# Mutating a minibinder against ADP-ribose pyrophosphatase

The target is ADP-ribose pyrophosphatase from Bacilli.

Target sequence: MANYIREIRSKVGHMPIFLNAVAGAVVNEQGQLLLQKRTDAGNWSLPGGMMEYGETFVETLQREMKEDAGLLVEPVKALHTFDQGFTTYPNGDQAQIICRFYLVKPVGGSLAEADPKETLALQYFDFDQLPPLFNQQSRDMISFVQAYLQAH

Starting binder: PVQFSAEDQAEFGDIIERLYELAEGVFEDRAYTLQFQIDNSDPTPSEQARFYYNAAMIEIADLSEEEAAEQRPVADELKALVEKLKAKEAAAQ

Predicted starting complex, target first:
């Protein structure tokens, strides 16, 4: 559903609402993490985005990983759910964003297939050589991935 | 650190609110995602305005040529607001 946010806002105004999002970590055989350089902000981040009405989290994950990274993926593990994404928008709208963070495994596609409207660049990075991440939630995601990999 | 007068801070806020309202009419999901990403990043007013401008232009690029032409006044106003913010930041030092 392309216009869910517009529709719910027309009915509830600026009232706080919940929104759902996903992010996906891809780690290659060399132990490097895939990051996306976003077209809009020009920052490096983990690929991901908002759930559309009617999707499951895994469906959202698979759609967003295809759009942002060009990859067909399967979930390996739900690593964490971030539930403190409180956001106030410039027009007064309020949302609490619930983000489910997955470790994923590519099963098809290629980085060349990423949508250039979403992605300027894609690169695998060594964990000790990551570029600056945009916000604290993204840095926390790195910690969860590293903890999982060290334990398994 | 650069200090803005209370009047300048209010004007920056008004311009960003206007920019968001214009951009929201073109891209609602992207506006919500973008604002979430810039939370806790502490962007300057012109950086924030640039983020919204870029997101709006990406969505306008998805439209047919006819639909994109209908959005030309919005795109022009967004660009003008970004330049206005840049000028006010430069003058406020």
């Amino acid at each position: 559903m392309a216009n869910y946010i517009r529709e719910i806002r027309s009915k509830v105004g600026h009232m706080p609402i919940f929104l759902n999002a996903v992010a996906g970590a891809v780690v290659n055989e060399q132990g490097q993490l895939l990051l996306q350089k976003r077209t809009d902000a020009g920052n490096w981040s983990l690929p991901g985005g908002m759930m559309e009405y009617g999707e499951t989290f895994v469906e959202t994950l698979q759609r967003e990983m295809k759009e942002d990274a060009g990859l067909l993926v399967e979930p390996v593990k739900a690593l964490h759910t971030f539930d403190q994404g409180f956001t106030t928008y410039p027009n007064g709208d309020q949302a609490q964003i619930i983000c489910r963070f997955y470790l994923v495994k590519p099963v098809g596609g290629s980085l060349a297939e990423a949508d250039p409207k979403e992605t300027l660049a894609l690169q695998y990075f060594d964990f000790d050589q990551l570029p600056p991440l945009f916000n604290q939630q993204s840095r926390d995601m790195i910690s969860f991935v590293q903890a999982y990999l060290q334990a398994h | 650190p650069v200090q803005f007068s209370a009047e300048d801070q209010a004007e920056f806020g008004d311009i960003i609110e206007r920019l968001y309202e214009l951009a929201e009419g073109v891209f609602e999901d992207r506006a919500y995602t973008l604002q979430f990403q810039i939370d806790n990043s502490d962007p300057t007013p012109s950086e924030q305005a640039r983020f919204y401008y870029n997101a709006a232009m990406i969505e306008i690029a998805d439209l047919s040529e006819e639909e994109a032409a209908e959005q030309r006044p919005v795109a022009d106003e967004l660009k003008a607001l970004v330049e206005k913010l840049k000028a006010k930041e430069a003058a406020a030092q």

All structures and binding outcomes described here come from computation rather than experiment.

## G25A

What does G25A, in a binder loop, do to the starting design?

Result: Predicted binding is essentially unchanged. The new methyl group grazes target R6, but the starting design has no reliable placement for comparison. It remains the template, the best design so far, from which each candidate is made.

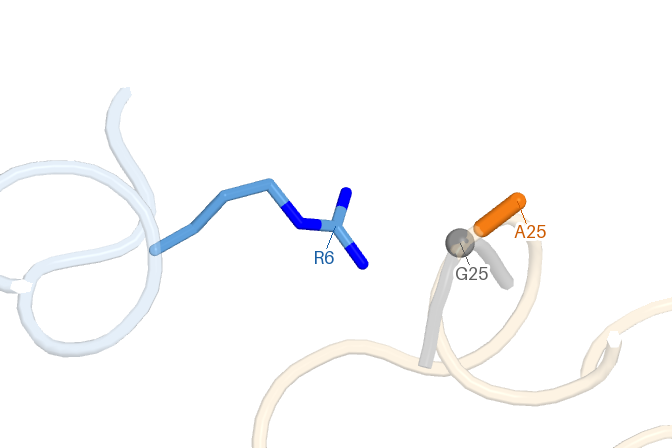
G25A beside target R6, with the old side chain gray, the new one orange and target residues blue. Here and below, any dashes link polar atoms that lie close in one sampled model; the text follows the consensus of the predictions, so the two can differ.

## I16V, Q35R and Y52R

How does the binder fare with I16V, Q35R and Y52R, in its first, second and third helices respectively?

Result: This candidate is a predicted loss. It shortens a hydrophobic side chain and adds positive charge, but neither design is placed reliably, so contacts cannot say why. The template stays.

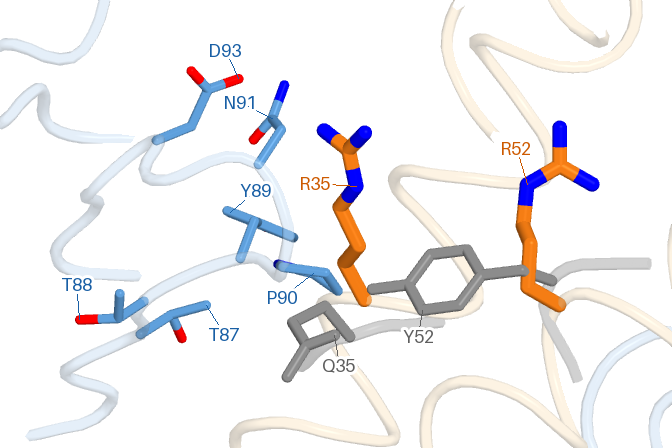
Q35R and Y52R with target T87 through N91 and D93.

## R30Y, Y32E and D62V

What follows from R30Y and Y32E in helix 2, with D62V in helix 3?

Result: The mutations are expected to reduce affinity and are dropped. Each alters charge, but the binder's position is still too uncertain to identify a cause.

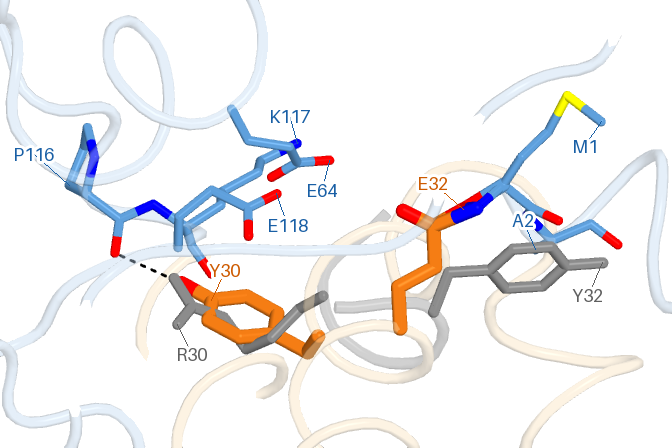
Y32E and R30Y near target E64, K117 and E118, with the old binder overlaid on the new pose.

## A23P

What happens when A23P puts proline into the loop between binder helices 1 and 2?

Result: The predicted gain is large, and this candidate becomes the template. The binder now has a credible placement, although P23 only brushes target R6. So faint a contact explains little. Proline restricts backbone rotation and may instead hold the loop in a shape that suits docking.

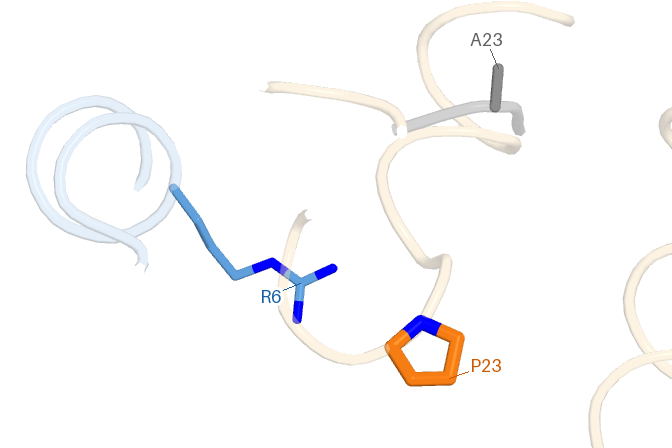
A23P beside target R6, with the old binder superimposed on the new pose.

## Q37M

How does Q37M, exchanging an amide for a thioether in helix 2, affect binding?

Result: Expected affinity holds level, and the template is kept. Both residues rest against target R38 and hydrogen-bond to target N135 through their backbone, so neither contact appears to need the amide.

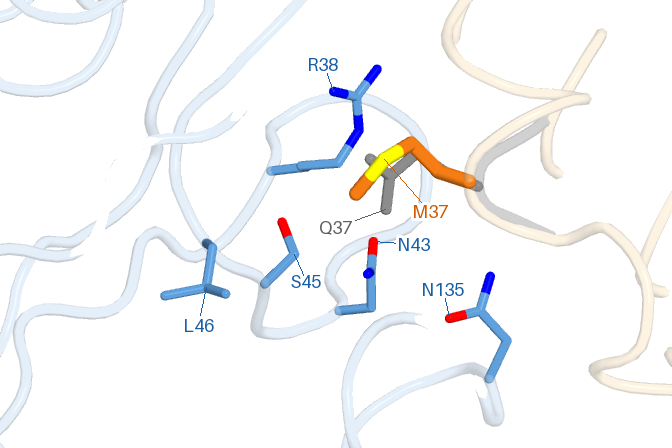
Q37M among target R38, N43, S45, L46 and N135.

## I16M, D29E and I38T

What comes of I16M in helix 1 with D29E and I38T in helix 2?

Result: The combination is predicted to diminish binding and is discarded. M16 keeps the contact with target P90, but the smaller, polar T38 lets go of target F134. The longer E29 reaches target A2 and nears the like charge of target E52. Elsewhere, binder Q9 loses its hydrogen bond to the P90 backbone, and binder E28 leaves target I5 and D93. Lost hydrophobic contact and new repulsion are plausible causes, though neither is isolated.

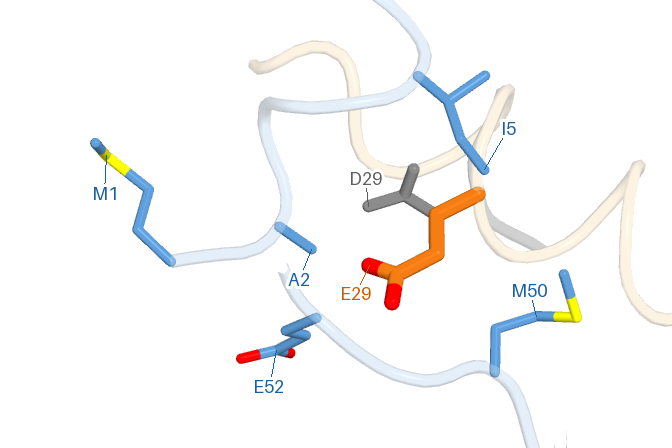
D29E with target M1, A2, I5, M50 and E52.

## Y20F

What is the effect of Y20F, which removes a hydroxyl in helix 1?

Result: Y20F is expected to enhance affinity and joins the template. Either ring lies against target N91, and the backbone hydrogen bond to target R6 persists, while binder F51 loses contact with target F134. These contacts do not explain the gain. Possibly the hydroxyl was partly shielded from water without a compensating partner.

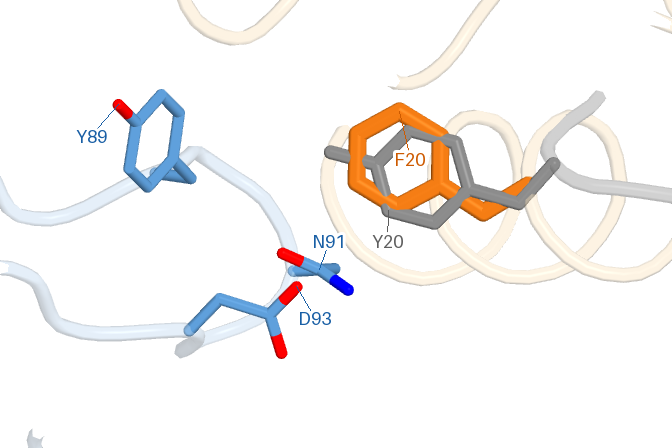
Y20F near target Y89, N91 and D93.

## F12Q, E17M and D62E

How do F12Q and E17M in helix 1 combine with D62E in helix 3?

Result: A large predicted loss leaves the template in place. Q12 still meets target P90, but without an aromatic face to cover the proline ring. M17 removes a like charge near target D93 yet gives up the hydrogen bond to target N91. E62 touches target K117 but loses the salt bridge, so keeping a charge does not guarantee keeping its pairing. Any of these may contribute, despite new contacts with target N3 and F134.

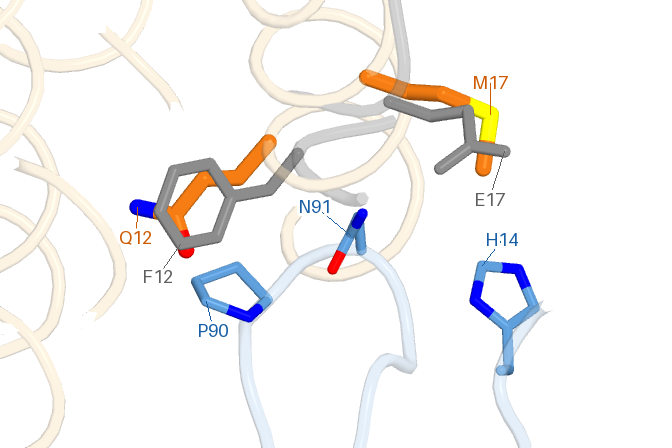
E17M and F12Q with target H14, P90 and N91.

## F36N

What does F36N, replacing an aromatic ring with a small amide in helix 2, change?

Result: Predicted binding hardly moves, so the template stands. N36 loses target G85 and Q137 but retains I97 and the backbone hydrogen bond to N135. Binder G25 and D29 gain hydrogen bonds to target N3, and binder F51 regains target F134. The ring seems dispensable, though these gains may mask a cost.

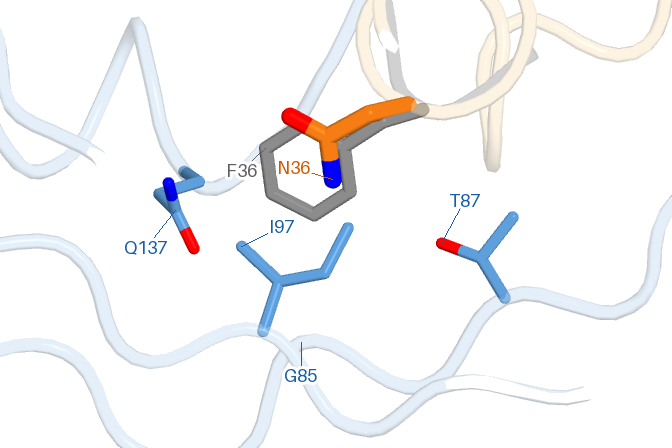
F36N among target G85, T87, I97 and Q137.

## E28M, T33E and F36A

What happens when helix 2 takes E28M, T33E and F36A together?

Result: The trio is predicted to boost binding and gives the new template. Where E28 only skimmed target R6, M28 nestles against target I5, R6 and R9, plausibly because methionine suits isoleucine and the arginines' hydrocarbon stems. T33 scarcely reached target M50, whereas E33 lies against it and hydrogen-bonds to its backbone, albeit near acidic target E64 and E118. A36 keeps only faint contacts, while binder D39 gains target T87 and binder F51 meets target F134. No single mutation can be credited.

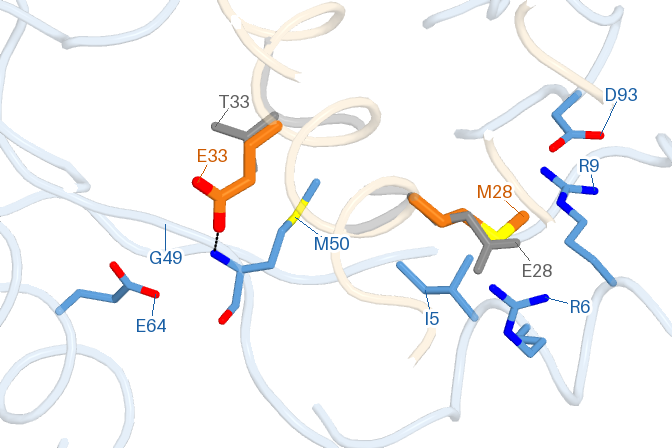
E28M and T33E with target I5, R6, R9, G49, M50, E64 and D93.

## Q35L

How does binding respond to Q35L, which makes a helix 2 position hydrophobic?

Result: Expected affinity falls, and glutamine is retained. Leucine touches target T87 and Y89 just as glutamine does, but binder D39 loses its contact and hydrogen bond with T87. The branched side chain may disturb this neighboring polar interaction.

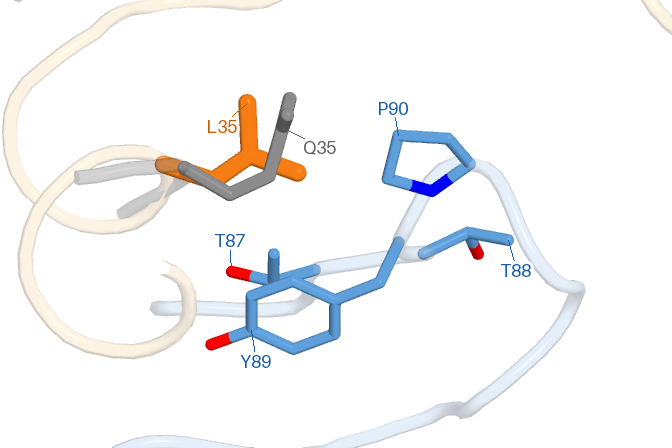
Q35L beside target T87, T88, Y89 and P90.

## M28I, E33S and F51Y

What results from M28I and E33S in helix 2, plus F51Y in helix 3?

Result: There is no clear predicted change, and the template carries on. I28 keeps target I5 and R6 but misses R9. S33 forfeits the hydrogen bond to target M50 while shedding the charge near target E64 and E118, effects that may cancel. Y51 meets target A41 and F134 as phenylalanine does.

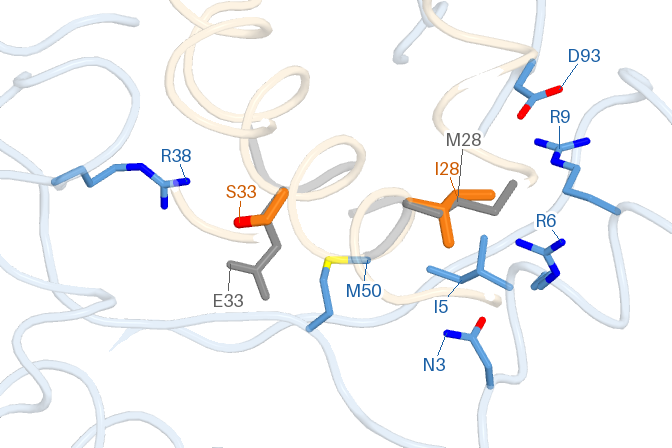
M28I and E33S near target I5, R6, R9, R38 and M50.

## A31V, Y32V and Q37L

How does helix 2 respond to A31V, Y32V and Q37L?

Result: The candidate is predicted to diminish binding sharply and is set aside. V31 sits more firmly against target Y89, and L37 preserves glutamine's contacts. V32 keeps hydrophobic contacts and adds target M50, but cannot make tyrosine's hydrogen bonds to target R9 and D93. Binder M28 also loses R9, and binder R30 approaches the like charge of target R38, with which binder E33 gains a salt bridge. Losing tyrosine is a likely contributor, though not tested alone.

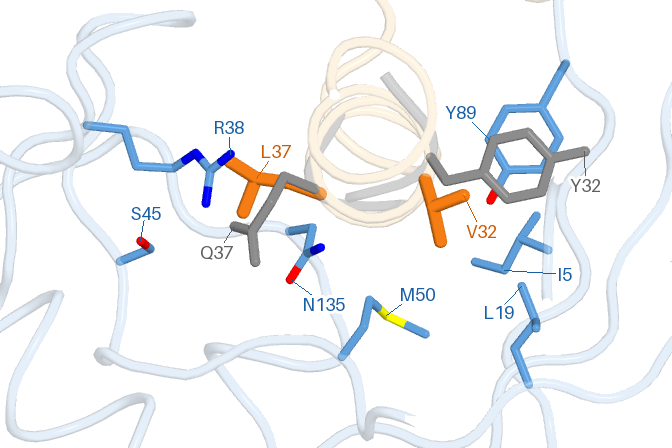
Y32V and Q37L with target I5, L19, R38, M50, Y89 and N135.

## Q37M on the current template

What does Q37M do in the updated helix 2?

Result: Predicted affinity is again about the same, and Q37 stays. Methionine keeps the contacts with target R38 and N135 and adds F134, while binder L34 loses target D40. An added hydrophobic contact need not bring a net gain.

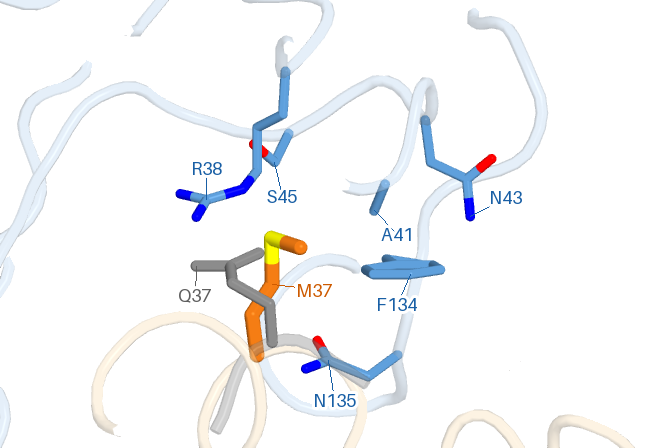
Q37M with target R38, A41, F134 and N135.

## Y32F, E33L and A36N

What is the outcome of Y32F, E33L and A36N, all in helix 2?

Result: The predicted loss is large, and the template is retained. F32 still contacts target I5, L19 and Y89 but, lacking the hydroxyl, loses the hydrogen bonds to target R9 and D93. L33 touches target M50 without bonding to its backbone, while N36 gains a hydrogen bond to target T87. Binder R30 loses its bond to the target K117 backbone, and binder L34 and Q37 leave target D40 and R38 respectively. Because earlier candidates tolerate N36 and the loss of E33's bond, suspicion falls on the missing hydroxyl, without proof.

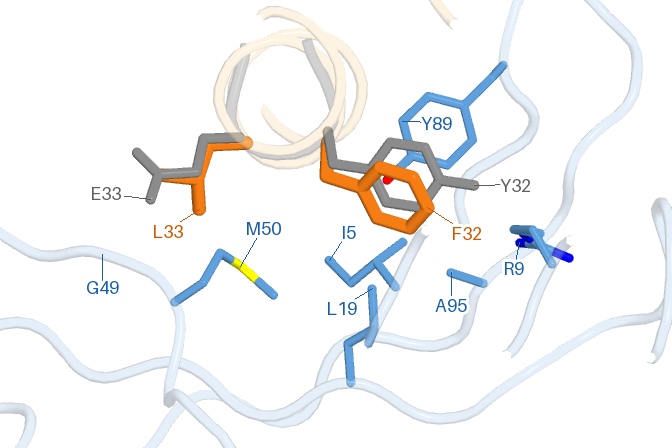
Y32F and E33L among target I5, R9, L19, M50 and Y89.

## The final design

The best design carries Y20F, A23P, E28M, T33E and F36A, with a large predicted gain over the start and a confidently modelled interface.

Final binder: PVQFSAEDQAEFGDIIERLFELPEGVFMDRAYELQAQIDNSDPTPSEQARFYYNAAMIEIADLSEEEAAEQRPVADELKALVEKLKAKEAAAQ

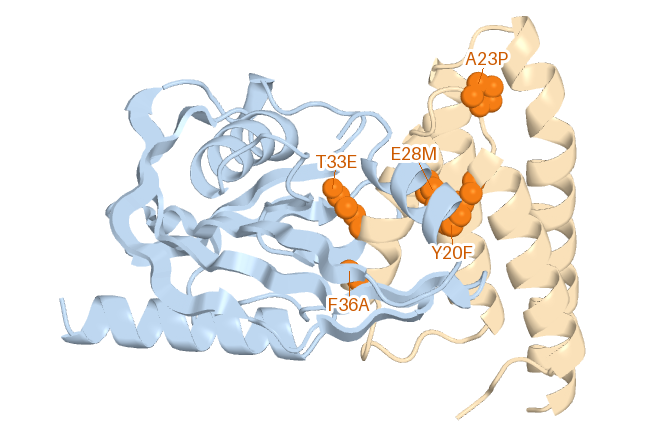
The whole final complex, with the target pale blue, the binder pale orange and side chains that differ from the start as orange spheres.

## What this target wants

The predictions favor a binder centered on helix 2, with Y32 offering a ring to target I5, L19 and Y89 and a hydroxyl to R9 and D93. Around it, they favor a hydrophobic residue at 28, Q35 and D39 beside target T87, and I38 against target F134. Binder positions 33, 36 and 37 appear more forgiving.

On the flanks, binder F12 and I16 cover target P90, while E17 and F20 meet target N91. Binder R30 pairs with target D40 and E118, and binder E59 and D62 with target K117. The clearest individual predicted gains come from proline at 23 and phenylalanine at 20.

The predictions disfavor leucine at 35. Less certainly, since the evidence comes from combined mutations, they argue against replacing Y32, making positions 12 or 38 polar, or disturbing the polar contacts of E17 and D62.